User: The target is a helix-turn-helix domain-containing protein from Gammaproteobacteria: MSSRSEQMLGKKGRRMNDSFVMMPHHVLAHDNFKTLSPRATKFLMDLLAQFRGNNNGDLCATLKTMRERGWNSSDQLHKAKNELIEKDVIIVARQGGLNKANLYAVTWFPIDECKGKLDVAPTRTAPVNWKNRSSSPLVGAKGS

The starting binder is a nanobody: EVQLVESGGGLVQAGGSLRLSCVASGIDIEKLQTAWYRQPPGNERDWVATIGPRFTLYADSVKGRFTVSRDNAKNTLYLQMNSLEPEDTATYYCWDVRNDIWGQGTLVTVSS

Folding the sequences together gives this model.
């Protein structure tokens, strides 16, 4: 029993007893990911710590939410967030406002419905094509 | 110092077209995620479309009829609205994610 179950869990020969977030190799290998600063990379990991497989779009990055993860500066959060936005790593799925935080989705998974909380519609496919090695605009964008 | 100014709204017959503009100053729109929202009379603000460096997203109600684009040389975001319906009547706003800045809005009225 155990031998077959362990072989079914991964090529590394180790069983996973906890949930996880997949990071596809084509995302990790893309120039937009490889050039992330350590700050933006840490920020991304802290967003992904909230991911549960069906909540892409409901990820929160307020200082209040991020404080327990070692963030103590709104300026540093803002800079990290903007770097991820500029490199198409995350999108804003709900615009915040009075007493509401922005909510974010990562761009290599489809956007989920998130119980109707989001401004944006759910998607069937990931909004950004990470398998395209070029940093040029993708199909559907206007401009150069 | 960042400002967004919408223009191009007006009265149009159902089935007609309009192109809205959102001119940015104090920020380079090319690298940013920018969105159009609209607020119908007496209702809450609804998301319309978002454009980022390498993606676009559209609300289901406007897919196939509206196209968002930008002209980086003019630092301007556009919303091309075709096949307009009375339900598209609203004040349209552009929003800059990075600075959390809204424009003043431009009114679009679609008559039957």
């Amino acid at each position: 029993m155990s031998s077959r179950s362990e072989q079914m869990l991964g090529k590394k020969g180790r069983r996973m007893n906890d949930s996880f977030v997949m990071m596809p190799h084509h995302v990790l290998a893309h120039d937009n990911f490889k050039t992330l600063s350590p700050r933006a990379t840490k920020f991304l990991m802290d967003l992904l710590a909230q991911f549960r497989g069906n909540n892409n779009g409901d990820l929160c990055a307020t200082l209040k939410t991020m404080r327990e993860r070692g963030w103590n500066s709104s300026d540093q959060l803002h800079k990290a967030k903007n770097e991820l936005i500029e490199k198409d790593v995350i999108i804003v799925a709900r615009q915040g406002g009075l007493n509401k935080a922005n909510l974010y989705a990562v761009t290599w998974f489809p956007i989920d419905e998130c119980k109707g909380k989001l401004d944006v519609a759910p998607t069937r496919t990931a909004p950004v094509n990470w398998k395209n090695r070029s940093s040029s605009p993708l199909v559907g964008a206007k401009g150069s | 110092e960042v400002q967004l100014v919408e223009s191009g709204g007006g009265l149009v017959q159902a089935g007609g077209s309009l192109r809205l503009s959102c001119v940015a100053s104090g920020i380079d729109i090319e690298k940013l995620q920018t969105a159009w929202y609209r607020q119908p009379p007496g209702n809450e603000r609804d998301w319309v479309a978002t454009i980022g460096p390498r993606f676009t997203l559209y609300a289901d109600s406007v897919k196939g009829r509206f196209t968002v684009s930008r002209d980086n040389a003019k630092n301007t975001l556009y919303l091309q609205m075709n096949s307009l319906e009375p339900e598209d009547t609203a004040t349209y706003y552009c929003w800059d994610v990075r600075n959390d800045i809204w424009g003043q809005g431009t009114l679009v009225t679609v008559s039957s």

Where do they meet?

Advisor: The site includes the target's helical N82, I85 and E86, strand residues I90 to V92, and loop residues such as D88, Q95, D119 and V128. All three binder CDRs and some framework residues touch the target. Numbering is sequential along each chain, not an antibody scheme. All structures and outcomes here are computed, not measured. Each variant is compared with the baseline, the best design so far.

User: In CDR2, R54 forms a salt bridge with target D88 and touches V128, while F55 contacts target D88, I91 and V128. What do R54K and F55I do?

Advisor: Predicted affinity is far lower, and no reliable pose emerges. Lysine keeps the charge, so side-chain shape may matter, but either mutation could be responsible.

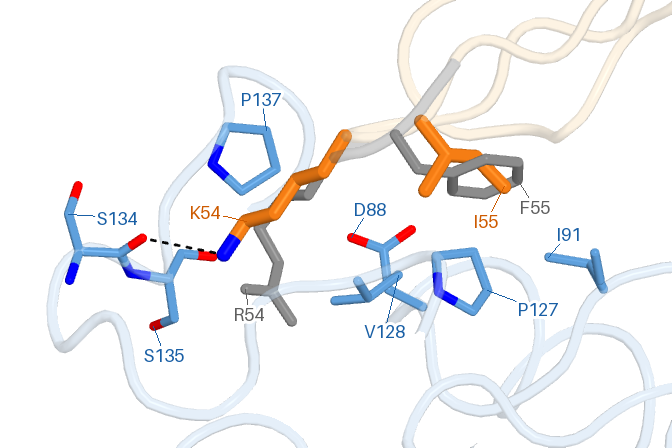
R54K and F55I near target D88, I91 and V128, with old side chains gray, new ones orange and target residues blue. The close-ups each come from a single predicted structure, whose polar contacts are dashed; the text goes by what most predictions agree on, which may be fewer bonds.

User: And R54Y alone, at that same salt bridge?

Advisor: It is predicted to impair binding severely. Tyrosine keeps a backbone hydrogen bond to target D88 and reaches S135 to P137, which apparently cannot compensate for losing the salt bridge and V128.

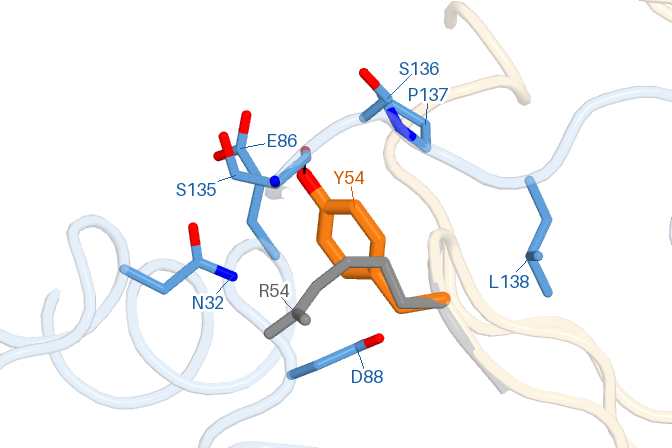
R54Y near target D88 and S135 to P137.

User: L32 in CDR1 has no steady contact, and T56 in CDR2 touches target A141. What about L32M with T56H?

Advisor: The modelled interface is about as good as before. Histidine adds a hydrogen bond to the target's A141 backbone, and methionine finds no lasting partner. Neither is kept.

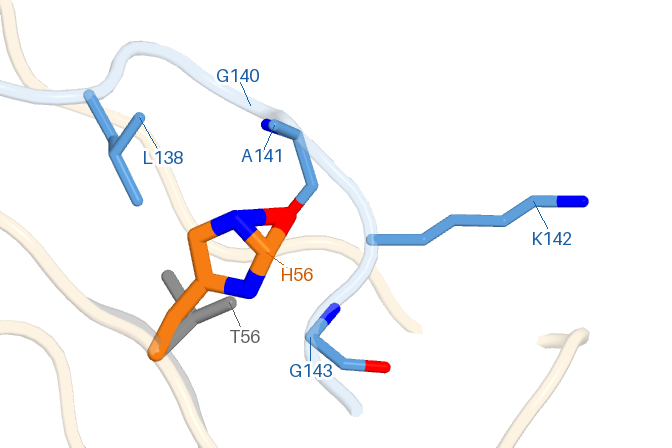
T56H near target G140 to K142.

User: What about T56I, beside target A141, with R98K in CDR3, where arginine touches target N82 and pairs with E86?

Advisor: Predicted affinity is higher, and both enter the baseline. Lysine preserves arginine's contacts, while isoleucine lies against target L138, plausibly a better hydrophobic match. Binder E30 also gains target P137, and R54 gains W130. Neither mutation can take sole credit.

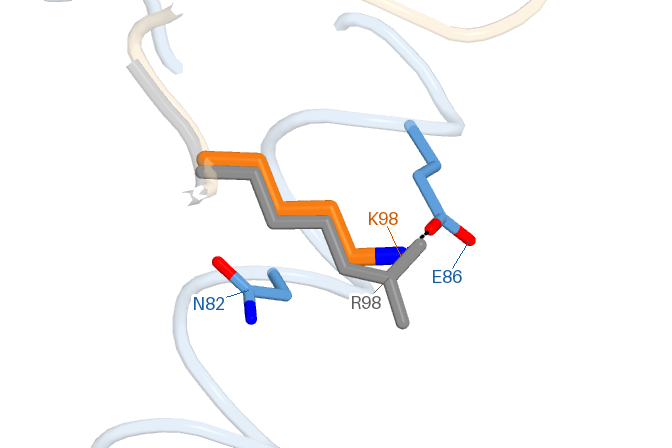
R98K beside target N82 and E86.

User: In CDR2, P53 touches target D88 and P137 and hydrogen-bonds to L138, backbone to backbone. L57 touches target P127. How do P53W and L57Y fare?

Advisor: The modelled interface deteriorates sharply, leaving no dependable pose. Two large rings may crowd the loop, and losing proline may loosen its shape.

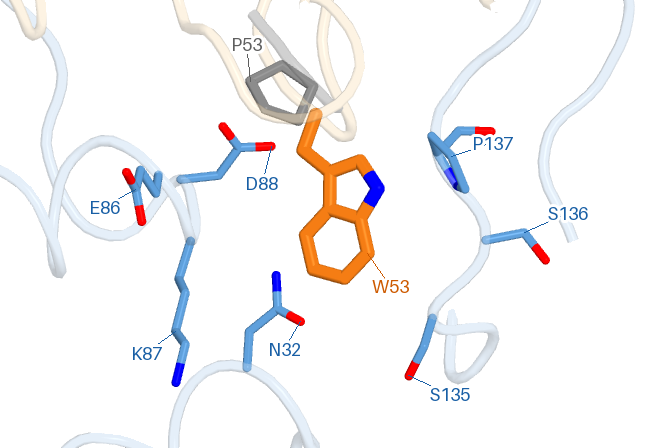
P53W near target D88 and P137.

User: R54 now engages target H30, K87, D88, V128 and W130, and I56 meets target L138. What follows from R54S with I56V?

Advisor: The pair is predicted to impair binding. Serine hydrogen-bonds only to target D88, and valine just grazes L138. Both are probably too short to fill the vacated space.

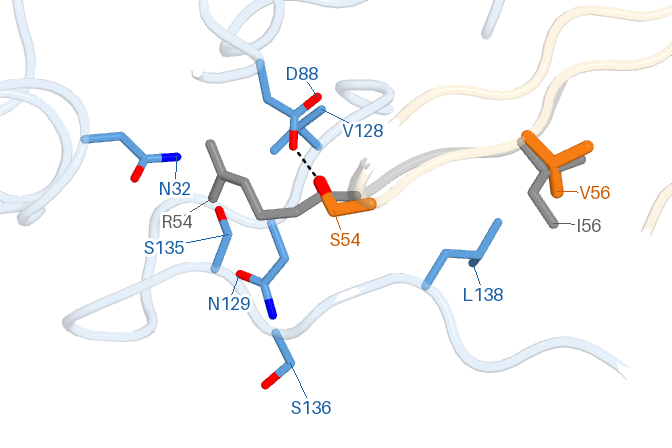
R54S and I56V near target D88, V128 and L138.

User: E30 in CDR1 rests on target P137, and L57 on P127. What about E30N with L57W?

Advisor: Predicted affinity is much lower. Asparagine retains target P137, while tryptophan trades P127 for I91, I111, V120 and T123. Binder W47 loses target A121 and S69 loses G140, suggesting that the ring displaces the binder.

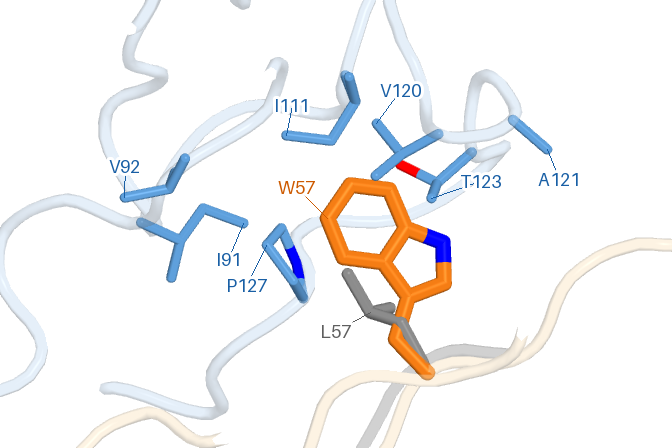
L57W among target I91, I111, V120 and T123.

User: D100 in CDR3 only brushes target Q95. Does D100Q change anything?

Advisor: Predicted affinity is essentially unchanged, so aspartate stays. Glutamine hydrogen-bonds to target N102, but binder S69 loses target G140, perhaps cancelling any gain.

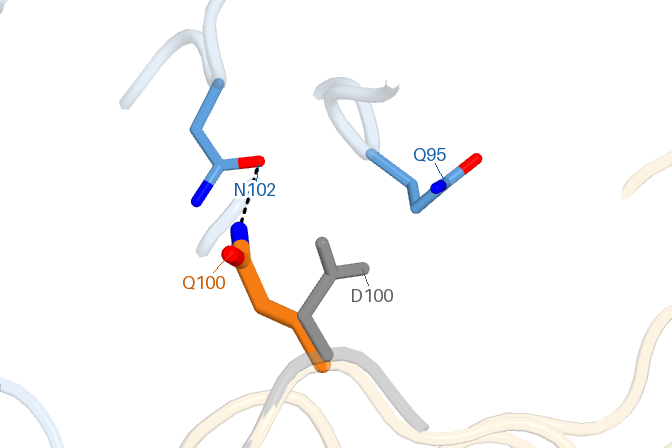
D100Q near target Q95 and N102.

User: And L57F, at target P127, with K98R, at target N82 and E86?

Advisor: Together they are predicted to impair binding heavily. Phenylalanine adds target I111, V120 and T123, and arginine keeps the salt bridge. However, binder Q33 loses target I85 and I90, and R54 loses V128. Ring bulk at 57 is again suspect, though never tested alone.

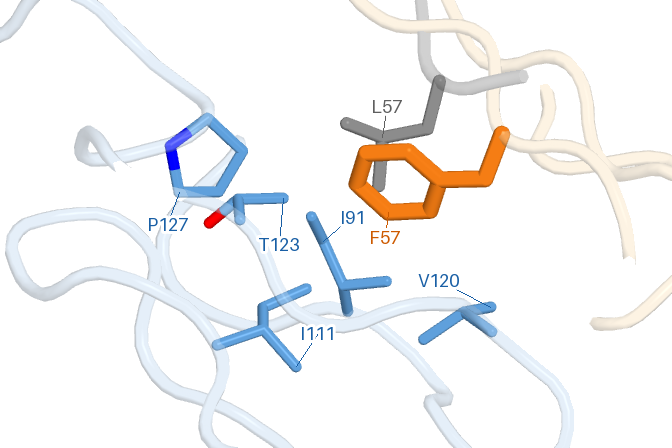
L57F near target I111, V120, T123 and P127.

User: G52 in CDR2 skims target D88, and P53 contacts D88, P137 and L138. What do G52I and P53V do?

Advisor: The modelled interface deteriorates badly, with no trustworthy pose. Glycine and proline have unusual backbone preferences, so branched replacements may distort this loop.

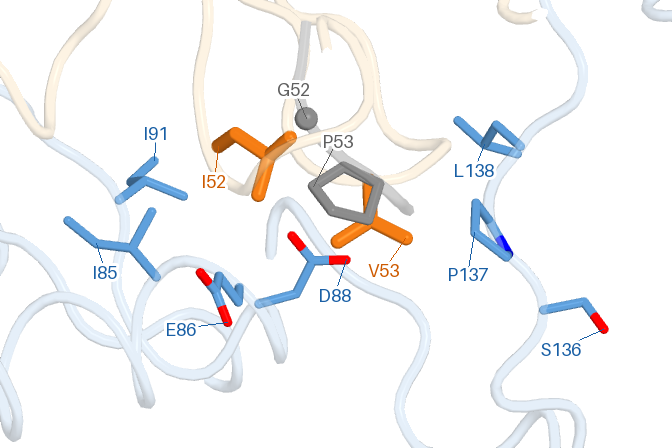
G52I and P53V, laid onto the earlier design's pose, near target D88, P137 and L138.

User: What if K98H replaces the lysine touching target N82 and pairing with E86?

Advisor: Predicted affinity holds level, and lysine stays. Histidine lies against target N82, I85 and E86 without a salt bridge, so packing may substitute for charge here.

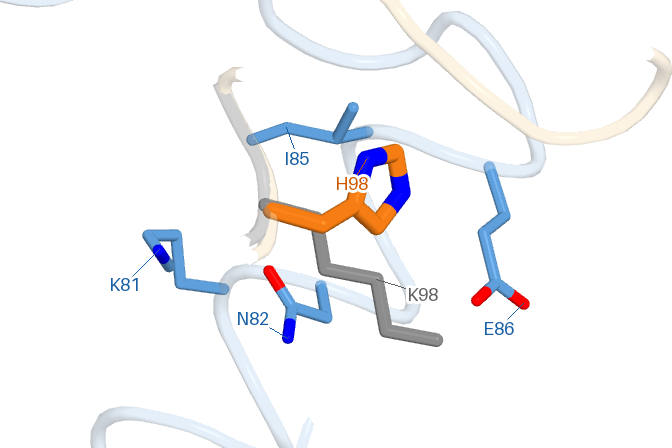
K98H beside target N82, I85 and E86.

User: How does R54F fare, given arginine's contacts with target H30, K87, D88, V128 and W130?

Advisor: Predicted affinity is lower. Like tyrosine, phenylalanine keeps the backbone bond to target D88 and turns toward S135 to P137. Giving up the salt bridge, V128 and W130 together is the likely cost.

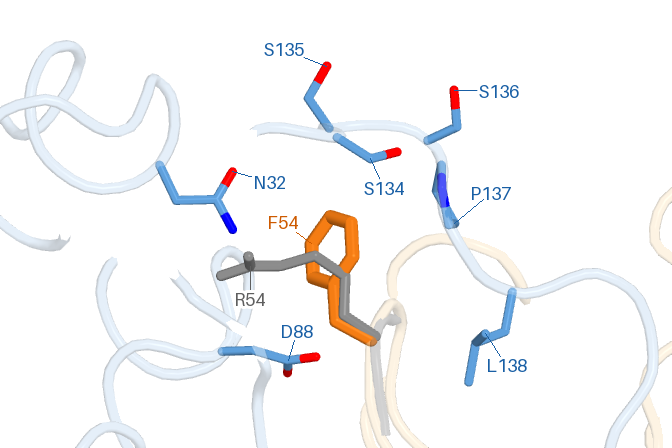
R54F near target D88 and S135 to P137.

User: T34 in CDR1 has no steady target contact. What about T34V?

Advisor: It is predicted to improve binding and joins the baseline. Valine has no steady contact either, so contacts don't explain the gain. Swapping a hydroxyl for a methyl might improve the nanobody's internal packing.

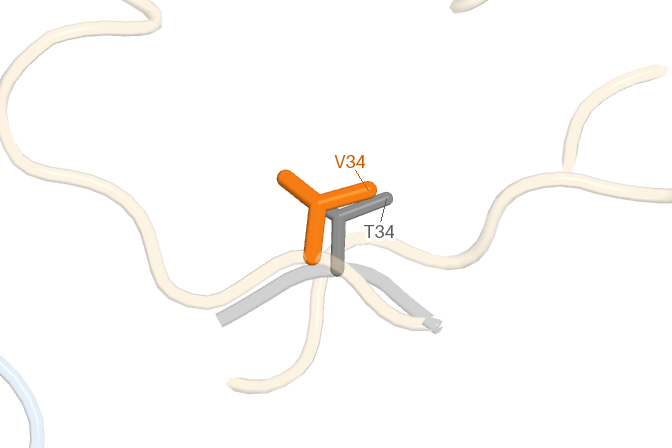
T34V, with no target residue close enough to draw.

User: K31 in CDR1 grazes target E86, and R54 still holds D88 and its surroundings. What about K31Y with R54L?

Advisor: The modelled interface neither improves nor deteriorates, so the baseline stands. Tyrosine meets target P137, while leucine keeps D88 and V128 and touches S135. The salt bridge is evidently dispensable here, perhaps because V128 stays covered or because tyrosine compensates.

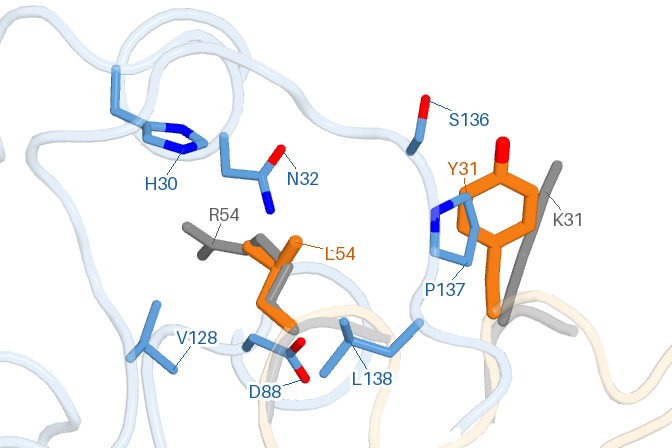
K31Y and R54L near target D88, V128 and P137.

User: R54 and F55 both contact target D88 and V128, and F55 also meets I91. What do R54A and F55Y do?

Advisor: Predicted affinity is far lower. Alanine retains only the backbone bond to target D88, and tyrosine keeps I91 and V128 but loses D88. Binder Q33 also loses target I85 and I90. A gap at 54, a misplaced hydroxyl at 55, or both could be responsible.

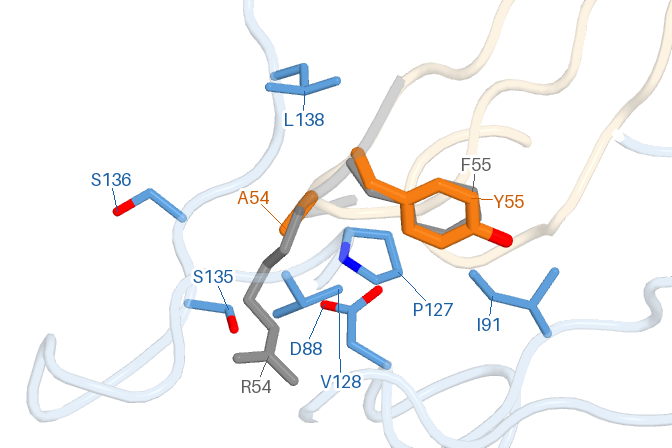
R54A and F55Y near target D88, I91 and V128.

User: I51 in CDR2 brushes target G140, and P53 sits against D88, P137 and L138. What about I51F with P53Y?

Advisor: They are predicted to impair binding greatly. Phenylalanine hardly reaches target V139, while tyrosine touches E86 and D88 but loses P137 and the L138 bond. Binder Q33 loses target I90 and I91, suggesting a shifted fit.

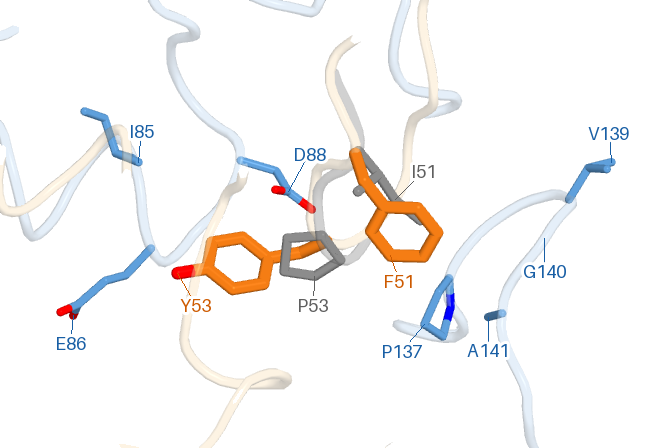
I51F and P53Y near target E86, D88 and V139.

User: Y58 in CDR2 skims target A121 and A141, and W95 in CDR3 contacts target V92 and Q95. How do Y58L and W95L fare?

Advisor: The modelled interface improves, and both are kept. L58 remains marginal, and L95 touches only target Q95. Binder Y37 and W102 lose that glutamine, but V97 and D100 gain hydrogen bonds to it, and K98 gains one to target K81. Less bulk may let CDR3 settle closer, though the mutations aren't separated.

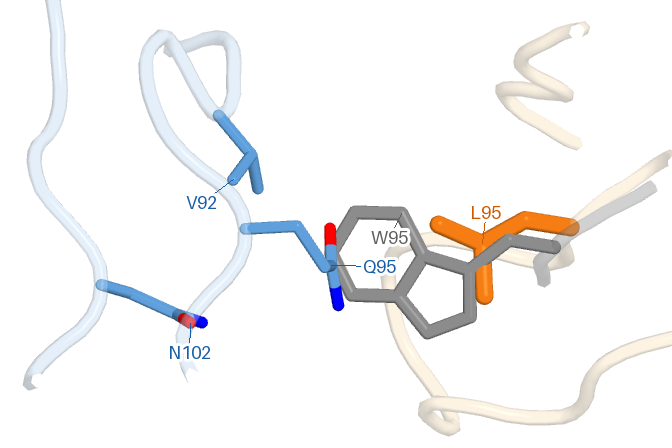
W95L near target V92 and Q95.

User: Which design is best overall?

Advisor: The one carrying T34V, T56I, Y58L, W95L and R98K, with a confidently modelled interface and far higher predicted affinity than the start: EVQLVESGGGLVQAGGSLRLSCVASGIDIEKLQVAWYRQPPGNERDWVATIGPRFILLADSVKGRFTVSRDNAKNTLYLQMNSLEPEDTATYYCLDVKNDIWGQGTLVTVSS

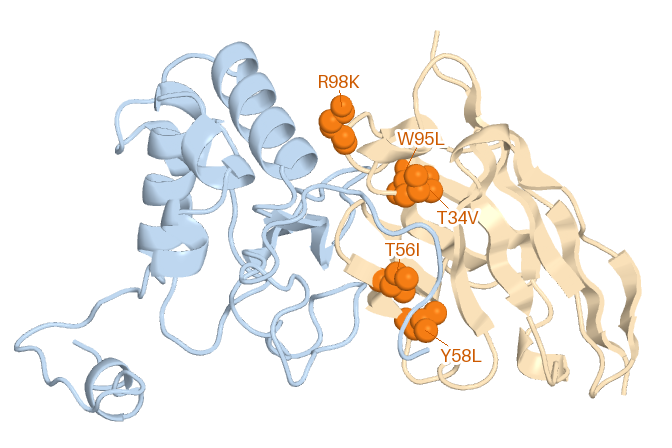
The final complex, with the target pale blue, the binder pale orange and changed side chains as orange spheres.

User: What does this target want from a binder?

Advisor: The predictions favor a CDR2 fitted around target D88, with G52 and P53 intact, F55 against target I91 and V128, and I56 on L138. At 54 they favor arginine, which pairs with target D88 and covers V128, although leucine is tolerated alongside K31Y.

Elsewhere, binder Q33 hydrogen-bonds to the target backbone at I85 and I90, and framework Y37 and W47 hold target D119. Lysine or histidine at 98 suits target E86. Valine is favored at 34, as are leucines at 58 and 95 together.

The predictions argue against aromatics at 54. They also disfavor very small residues there, replacing P53 or F55, and rings at 57, although that evidence comes only from paired mutations. Extra contacts bring no predicted benefit when established ones are lost elsewhere in the process.